# Fitting a helical minibinder to the ferric uptake regulation protein

The site on the bacterial ferric uptake regulation protein mixes exposed aromatic and aliphatic side chains with charges of both signs. A binder has to cover the nonpolar parts while leaving polar groups with a partner or access to water. Here a 64-residue minibinder presents two helices and their connecting loop to that surface. All structures and changes in binding are computational predictions, not measurements.

Target sequence: MPEVFPSPDHDHARCSASVLAHAETLCKERQERLTPMRRQVLSVLAGSHKPLGAYEILEMVVPEGPRPAPITVYRALDFLIAQGLVHRIESRNAFLACSHSHATGARVAFLICERCGAVGEAPAAGIADAIAAAAETMGFTPKISVIEVTGVCAHCAGA

Starting binder: GLKGYSKKTRKKIRELQKQYKDFKEEFEEIINKAKSGESRSWVEELYRNFKRDFKKHKKEVKEL

The predicted pose of the binder on its target:
């Protein structure tokens, strides 16, 4: 089974390289440009064991030079989210790199470990379908659904 | 017109002009996100960050 929550000893450099390679392939297939800023933002997120806020990202994309204008990071994030390469955790206004490209909304549940901050992505199509069915009985048309679950990951539970 | 200023001062003025342009774009984006129904919490955070940074920018302009 694929590992959803990597161990604490996980090699973030190798994981980051895999995420970037996927992003390069995806952007090439879609005839989109993975500009230097877009690449750097994704690299920062992929190298992090936890979601990062926009200003954390801003401080990390150019650690030895002048800080870029915030608008450049916001535009990079918007692009990466549109491509399904990054997700915004609604409850925290924090961002994480996606290990799989997800182009649209709430078909995924985010499982957030309260001990180490790791986030796993669980398939949630069944839950999303149940929400849509409930909304229909009320005559409500959902536009955005976000499923975030706080708990303890297997690694932290085994410690 | 900036021939009456030192090279160092001219460079600073151009940097501040670029910063102002970037702030205009940032503010426009915040407004667009608000109008498009983006998360209220996210828009408010963006605006707080904008206000803090723009206050610093205004102070640098005054110190020219």
């Amino acid at each position: 089974m694929p590992e959803v929550f990597p161990s604490p000893d996980h090699d973030h450099a190798r994981c980051s390289a895999s995420v970037l390679a996927h992003a390069e392939t995806l952007c090439k297939e879609r005839q989109e440009r993975l500009t230097p800023m877009r690449r750097q933002v994704l690299s920062v997120l992929a190298g992090s064991h936890k979601p990062l806020g926009a200003y954390e990202i801003l401080e990390m994309v150019v650690p030895e030079g002048p800080r870029p204008a915030p608008i450049t990071v916001y535009r990079a994030l918007d692009f990466l989210i549109a491509q399904g390469l990054v997700h915004r955790i609604e409850s925290r206004n924090a961002f994480l790199a996606c290990s799989h490209s997800h182009a649209t909304g709430a078909r995924v549940a985010f499982l957030i470990c309260e001990r180490c901050g790791a986030v796993g992505e669980a398939p949630a199509a069944g839950i999303a379908d149940a929400i849509a069915a409930a909304a229909e009985t009320m005559g409500f048309t959902p536009k955005i659904s976000v499923i975030e679950v706080t708990g303890v990951c297997a690694h932290c539970a085994g410690a | 017109g900036l021939k009456g200023y030192s090279k160092k001062t001219r460079k600073k003025i151009r940097e501040l002009q670029k910063q102002y342009k970037d702030f205009k774009e940032e503010f426009e984006e915040i407004i667009n996100k608000a109008k498009s129904g983006e998360s209220r919490s996210w828009v408010e955070e963006l605006y707080r960050n904008f206000k803090r940074d723009f206050k610093k920018h205004k102070k640098e302009v005054k110190e020219l």

Each step mutates the parent, the best design so far, and is compared with it. Mutated residues always belong to the binder.

## Step 1. Positions 26, 42 and 45

Glutamate 26 goes to tyrosine, tryptophan 42 to phenylalanine and glutamate 45 to asparagine. In the first helix, Glu26 lies against target Ile71 and Tyr74. In the second, Trp42 covers target Ala54, Arg88, Asn93 and Phe95, while Glu45 hydrogen-bonds to Asn93.

The variant ranks far lower. It has no reliable binding pose, so the loss cannot be traced to a particular contact.

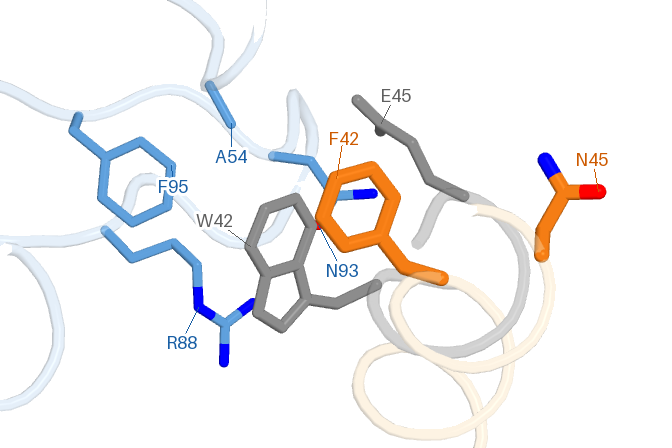
Tryptophan 42 to phenylalanine and glutamate 45 to asparagine, overlaid on the parent's pose near target Arg88, Asn93 and Phe95, with old side chains gray, new ones orange and target residues blue. Throughout, dashed lines are the polar contacts of just the one model drawn; the description keeps to bonds found in a majority of the models.

## Step 2. Positions 25, 29 and 53

Glutamate 25 becomes alanine, glutamate 29 lysine and aspartate 53 arginine. Glu25 forms a salt bridge with target Arg75, Glu29 touches target Ile71 close to the similarly charged Asp78, and Asp53 hydrogen-bonds to target Tyr55.

This is expected to be a much weaker binder, and its placement is uncertain. Lysine could in principle complement Asp78, but the combined shift toward positive charge may suit an arginine-bearing surface poorly.

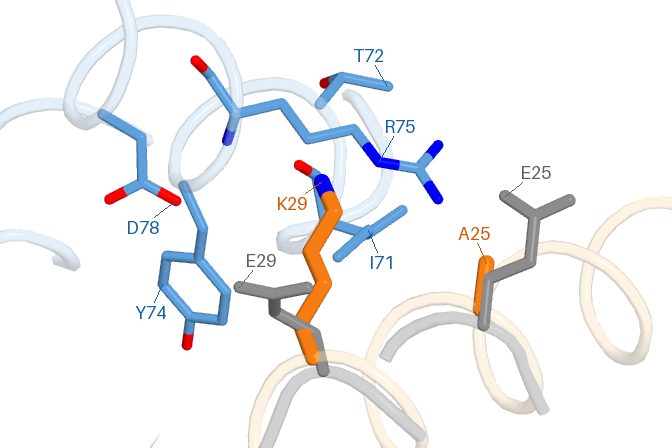
Glutamate 29 to lysine and glutamate 25 to alanine, overlaid on the parent's pose near target Ile71, Arg75 and Asp78.

## Step 3. Positions 41, 49 and 53

The mutations are serine 41 to alanine, asparagine 49 to arginine and aspartate 53 to serine. Ser41 hydrogen-bonds to target Asn93, including through backbone, while Asn49 and Asp53 meet target Tyr55.

Together they are expected to reduce affinity sharply. No dependable pose emerges, perhaps because polar contacts at both ends of the second helix are disturbed at once.

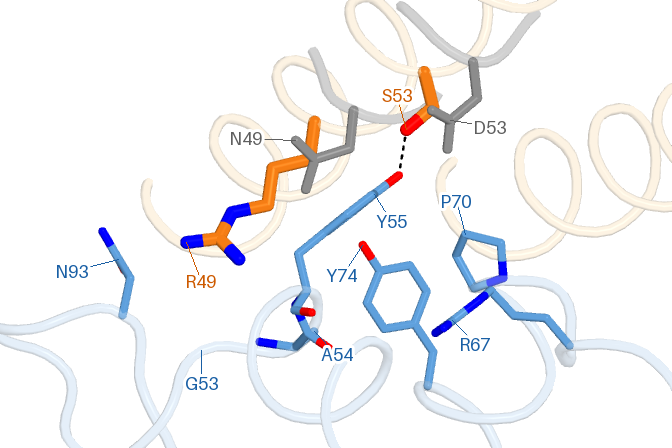
Asparagine 49 to arginine and aspartate 53 to serine, with target Tyr55, Arg67 and Tyr74.

## Step 4. Positions 29, 32 and 42

Glutamate 29 changes to tyrosine, asparagine 32 to aspartate and tryptophan 42 to phenylalanine. Glu29 sits by target Ile71 and Asp78, Asn32 has no lasting target contact, and Trp42 covers the patch around target Phe95.

The set is expected to enhance affinity, and this design becomes the parent. Tyr29 rests against target Ile71, Tyr74 and Asp78, and hydrogen-bonds to Asp78. Phe42 keeps target Arg88, Asn93 and Phe95 but gives up Ala54. Asp32 stays off the interface, and Ser41 loses its backbone hydrogen bond. Trading charge repulsion for a ring and a hydrogen bond at 29 is a plausible explanation, though no mutation is isolated.

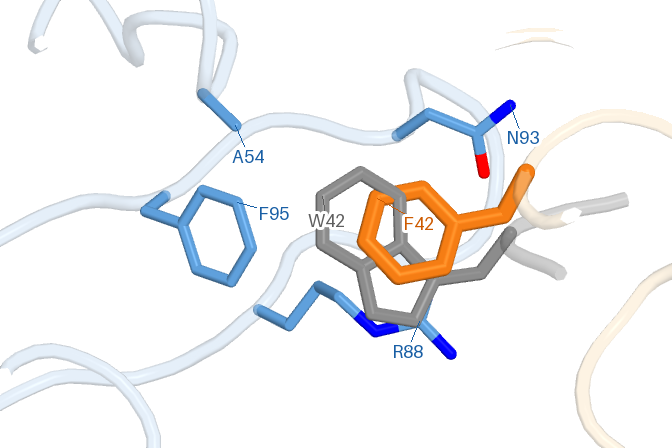
Tryptophan 42 to phenylalanine, with target Ala54, Arg88, Asn93 and Phe95.

## Step 5. Position 25

Glutamate 25, the salt-bridge partner of target Arg75, goes to methionine.

Predicted affinity is essentially unchanged, so the parent stays. Met25 leans on target Ile71, and this nonpolar contact may make up for the lost ion pair.

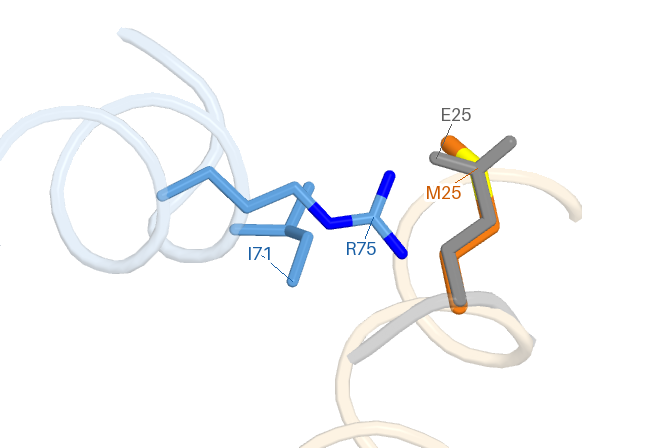
Glutamate 25 to methionine, with target Ile71 and Arg75.

## Step 6. Position 26

Glutamate 26, which in this parent touches target Pro70 and Tyr74, becomes tyrosine.

The variant is expected to be a stronger binder and is carried forward. Tyr26 spreads across target Pro70, Ile71 and Tyr74 and hydrogen-bonds to Tyr55. A ring with a polar tip probably suits this largely nonpolar patch better than a carboxylate. Elsewhere, Phe42 reaches target Tyr74 and Glu45 gains a hydrogen bond to Asn93, while Asp53 settles against Tyr55 and loses a salt bridge to Arg67.

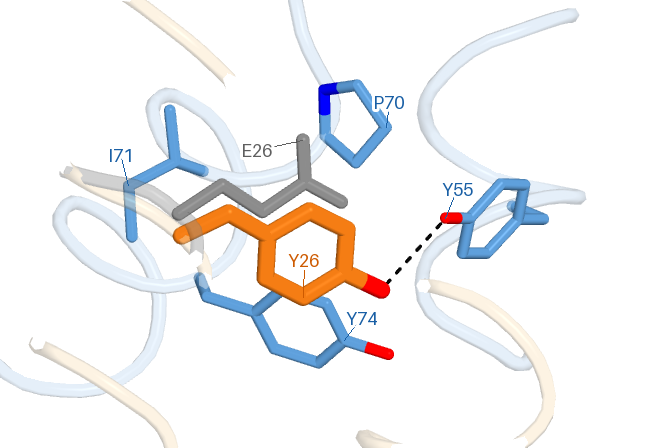
Glutamate 26 to tyrosine, with target Tyr55, Pro70, Ile71 and Tyr74.

## Step 7. Position 39

Serine 39 goes to glycine. This loop residue only grazes target Arg88, Glu90 and Asn93.

The design ranks lower. Gly39 makes no lasting contact, but so little is lost that added loop flexibility may be the greater cost.

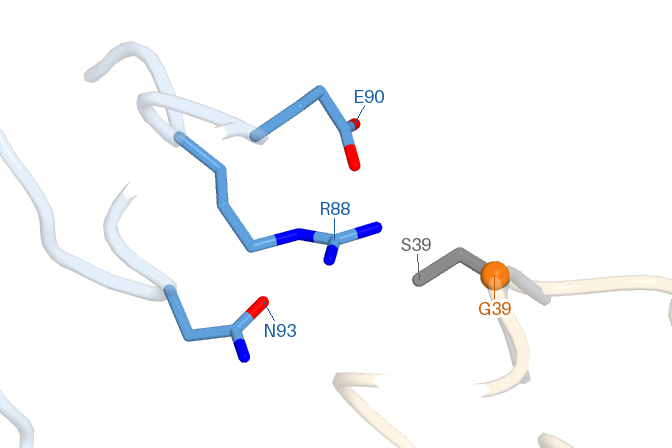
Serine 39 to glycine, with target Arg88, Glu90 and Asn93.

## Step 8. Positions 41, 42 and 53

Serine 41 becomes asparagine, phenylalanine 42 methionine and aspartate 53 asparagine. Ser41 and Asp53 hydrogen-bond to target Asn93 and Tyr55 respectively, and Phe42 nestles among target Tyr74, Arg88, Asn93 and Phe95.

A much weaker binder is expected, with no trustworthy pose. Flexible methionine may replace a flat ring poorly, but either asparagine could also be responsible.

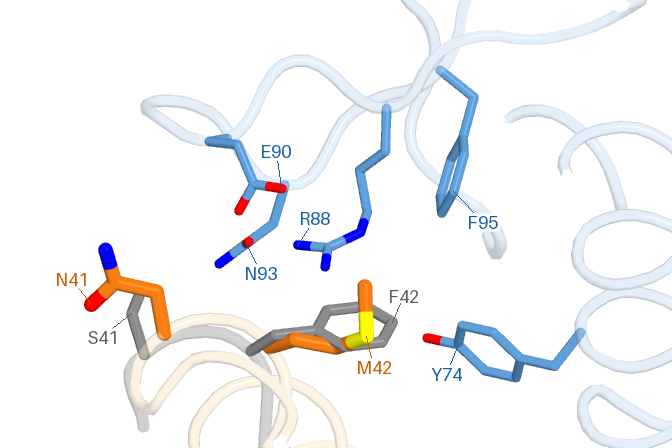
Phenylalanine 42 to methionine and serine 41 to asparagine, overlaid on the parent's pose near target Tyr74, Arg88, Asn93 and Phe95.

## Step 9. Positions 25, 42 and 53

Glutamate 25 goes to aspartate, phenylalanine 42 to leucine and aspartate 53 to glutamate. Glu25 meets target Ile71 and Arg75, Phe42 spans target Tyr74 to Phe95, and Asp53 engages target Tyr55.

The combination ranks far below the parent. The shorter Asp25 scarcely reaches its partners, Leu42 retains only target Arg88, and Tyr26 loses its hydrogen bond. Glu53 keeps target Tyr55 and adds Pro70 and a salt bridge to Arg67. These and other new polar contacts apparently cannot offset the lost packing.

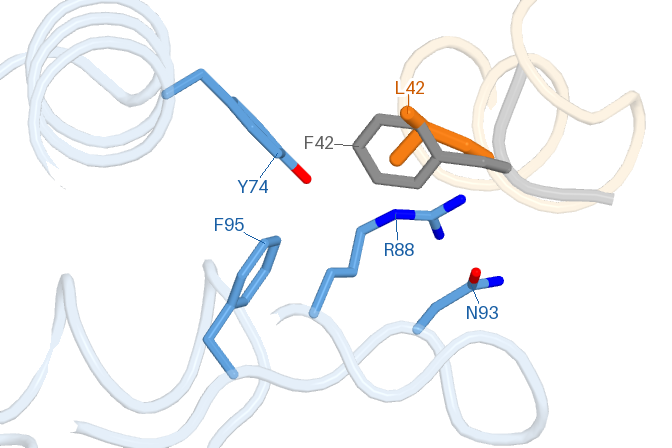
Phenylalanine 42 to leucine, with target Tyr74, Arg88, Asn93 and Phe95.

## Step 10. Position 36

Serine 36, in the first helix and without a persistent target contact, becomes alanine.

The ranking holds level and the parent is kept. Ala36 also stays clear of the target, which probably explains the indifference.

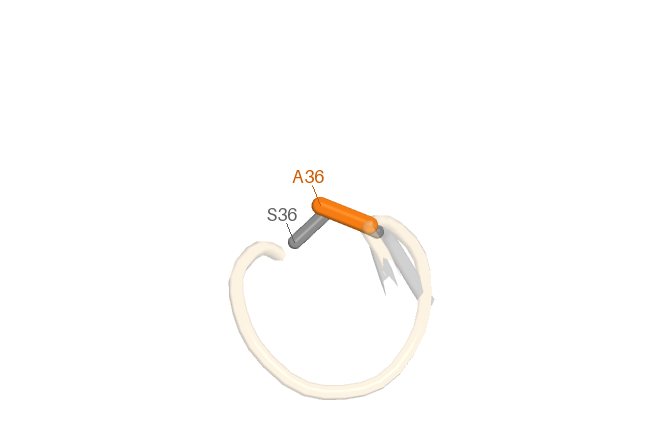
Serine 36 to alanine, with no target residue near enough to draw.

## Step 11. Positions 26, 42 and 53

Tyrosine 26 returns to glutamate, phenylalanine 42 returns to tryptophan and aspartate 53 goes to glutamate. Tyr26 and Asp53 both hydrogen-bond to target Tyr55, and both parent rings touch target Tyr74.

Expected affinity is about the same, and the parent stays. Glu26 contacts only target Tyr74, Trp42 regains Ala54 but leaves Tyr74, and Glu53 trades Tyr55 for a salt bridge with Arg67. Since tyrosine 26 helped on its own, the other mutations may compensate for its removal.

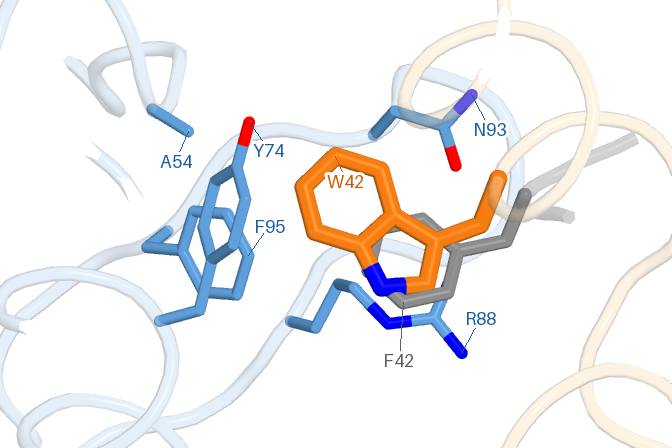
Phenylalanine 42 to tryptophan, with target Ala54, Tyr74, Arg88, Asn93 and Phe95.

## Step 12. Positions 5, 46 and 57

Tyrosine 5 becomes leucine, leucine 46 glutamate and histidine 57 phenylalanine. Only Leu46, in the second helix, has a steady target contact, with Tyr74.

The mutations are expected to reduce affinity greatly, and the pose is unresolved. Placing a charge at a nonpolar contact is the likely cost, although the other two could affect the binder's fold.

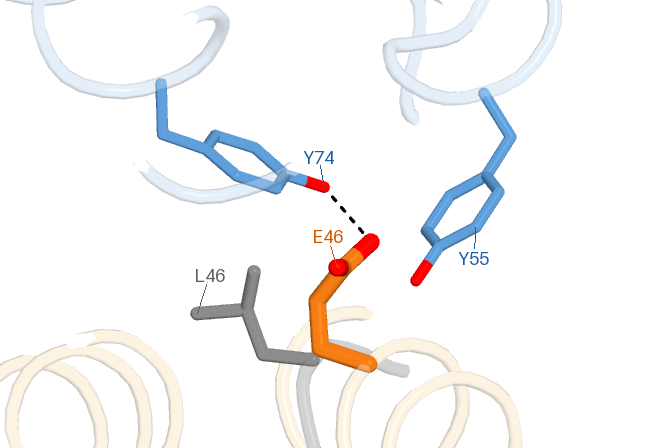
Leucine 46 to glutamate, with target Tyr55 and Tyr74.

## Step 13. Position 45

Glutamate 45, hydrogen-bonded to target Asn93, goes to asparagine.

The variant ranks alongside the parent and does not replace it. Asn45 only brushes target Tyr74 and Asn93, and Phe42 loses Asn93 and Phe95. A new hydrogen bond from Ser39 to target Glu90 may compensate. This design contains every mutation from step 1, so their effect appears to depend on the residues at 29 and 32.

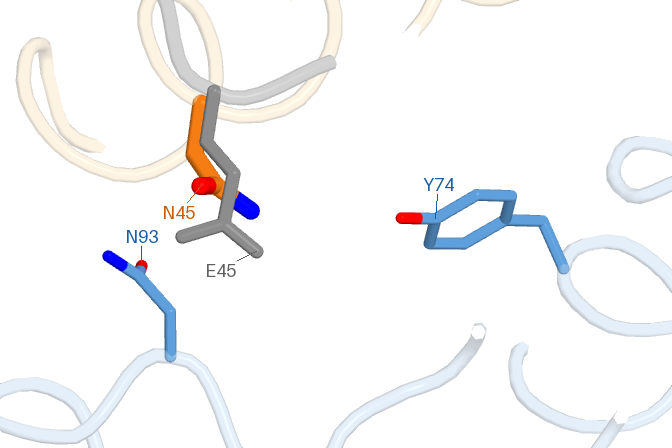
Glutamate 45 to asparagine, with target Tyr74 and Asn93.

## Step 14. Position 24

Lysine 24, a first-helix residue with no regular target partner, becomes glutamine.

No real change in affinity is expected, and the parent remains. Gln24 finds no partner either, suggesting that this charge matters little.

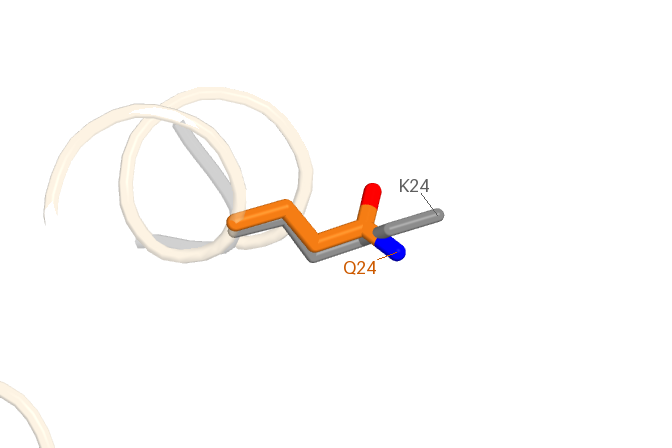
Lysine 24 to glutamine, with no target residue near enough to draw.

## Step 15. Position 46

Leucine 46, which rests against target Tyr74, goes to phenylalanine.

This is expected to be a far weaker binder. Phe46 still touches Tyr74, but Phe42 no longer does. The larger ring may crowd its neighbours, though the contacts alone do not explain so large a drop.

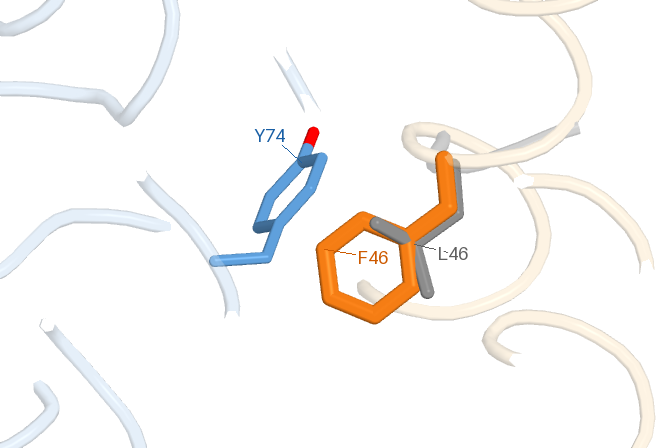
Leucine 46 to phenylalanine, with target Tyr74.

## Step 16. Positions 22, 29 and 39

Aspartate 22 becomes serine, tyrosine 29 methionine and serine 39 proline. Asp22 touches target Ala69, Tyr29 links target Ile71, Tyr74 and Asp78, and Ser39 skims the target around Glu90.

The design ranks much lower. Ser22 makes only faint contact, Met29 keeps target Ile71 and Tyr74 but loses Asp78, and Pro39 meets Arg88. Ser41 loses its hydrogen bond and Phe42 leaves Tyr74. The missing hydroxyl at 29 and an altered loop could both contribute.

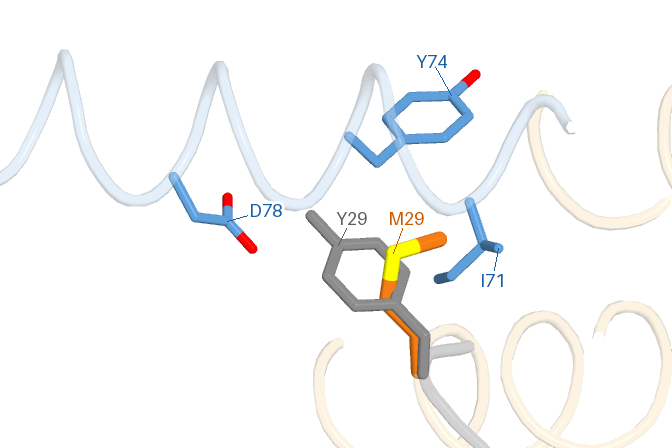
Tyrosine 29 to methionine, with target Ile71, Tyr74 and Asp78.

## Step 17. Position 22

Aspartate 22, in the first helix beside target Ala69, goes to tyrosine.

The mutation is expected to reduce affinity steeply. Tyr22 contacts target Ala69 and Pro70 and Asn49 gains a hydrogen bond to Tyr74, but Glu25 loses its salt bridge. That bridge was replaceable in step 5, so the bulky ring may also be shifting the helix.

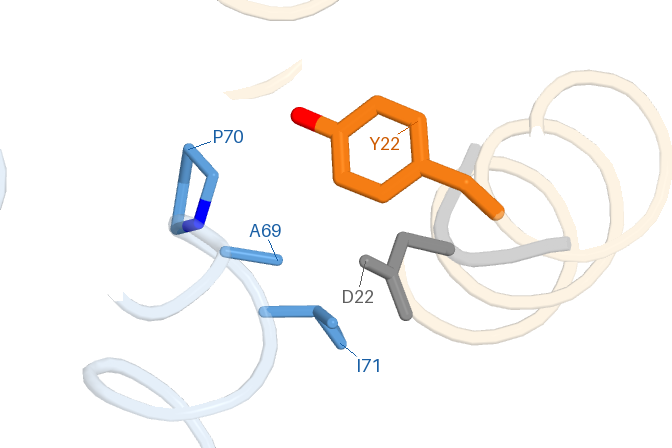
Aspartate 22 to tyrosine, with target Ala69, Pro70 and Ile71.

## Step 18. Positions 26, 39 and 45

Tyrosine 26 becomes glutamine, serine 39 tyrosine and glutamate 45 tyrosine. Tyr26 covers target Pro70, Ile71 and Tyr74 and bonds to Tyr55, Ser39 lightly meets the region around target Glu90, and Glu45 bonds to target Asn93.

A weaker binder is expected. Gln26 retains only target Tyr74, while Tyr39 lies against Glu90 and Tyr45 against Asn93. Ser41 loses its hydrogen bond and Phe42 slips off Tyr74. The added rings seem not to repay the lost packing and hydrogen bonds.

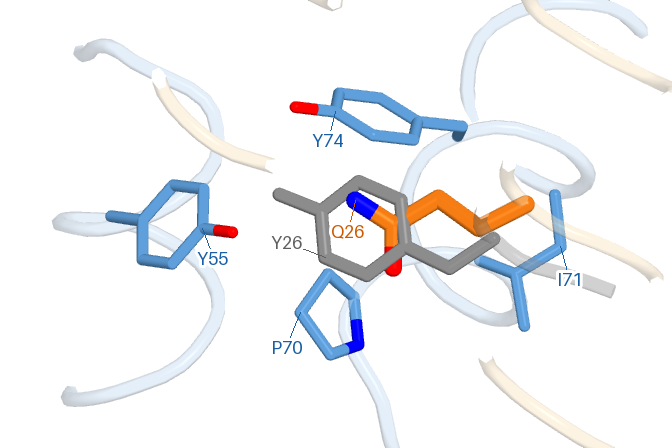
Tyrosine 26 to glutamine, with target Tyr55, Pro70, Ile71 and Tyr74.

## What this target wants from a binder

The best design comes from step 6 and carries Tyr26, Tyr29, Asp32 and Phe42. It ranks far above the start, with a confidently predicted interface.

Final binder: GLKGYSKKTRKKIRELQKQYKDFKEYFEYIIDKAKSGESRSFVEELYRNFKRDFKKHKKEVKEL

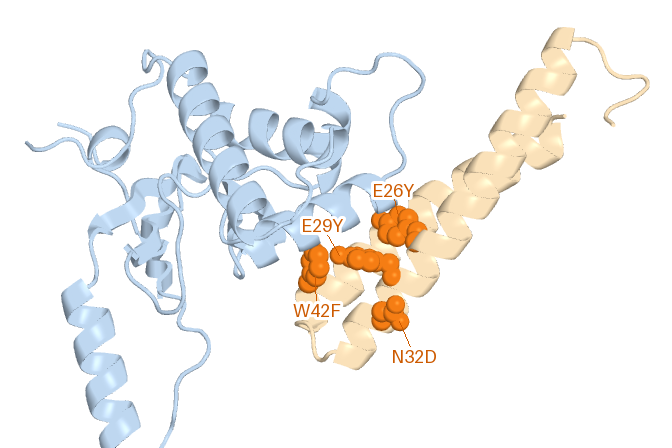
The final complex, with the target pale blue, the binder pale orange and side chains that differ from the start as orange spheres.

The predictions favor nonpolar packing around target Tyr74 from binder positions 26, 29, 42 and 46. Tyrosine suits 26 and 29, where the ring covers target Ile71 and Tyr74 and the hydroxyl reaches Tyr55 or Asp78. The gain is isolated only at 26, and even there other mutations can compensate. Position 42 appears to need an aromatic ring, phenylalanine or tryptophan, by target Arg88 and Phe95. Leucine is preferred at 46.

Polar residues surround this core. Binder Glu25, Lys33 and Glu38 pair with target Arg75, Asp78 and Arg88, while Ser41 and Glu45 bond to target Asn93, and Asn49 and Asp53 meet Tyr55. Methionine is tolerated at 25 and asparagine at 45, and the changes tried at 24 and 36 make little difference.

The predictions argue against tyrosine at 22, phenylalanine at 46 and glycine at 39, each unfavorable on its own. A nonaromatic residue at 42, a charge at 46 and replacement of Ser41 also look risky, though each was tried only alongside other mutations.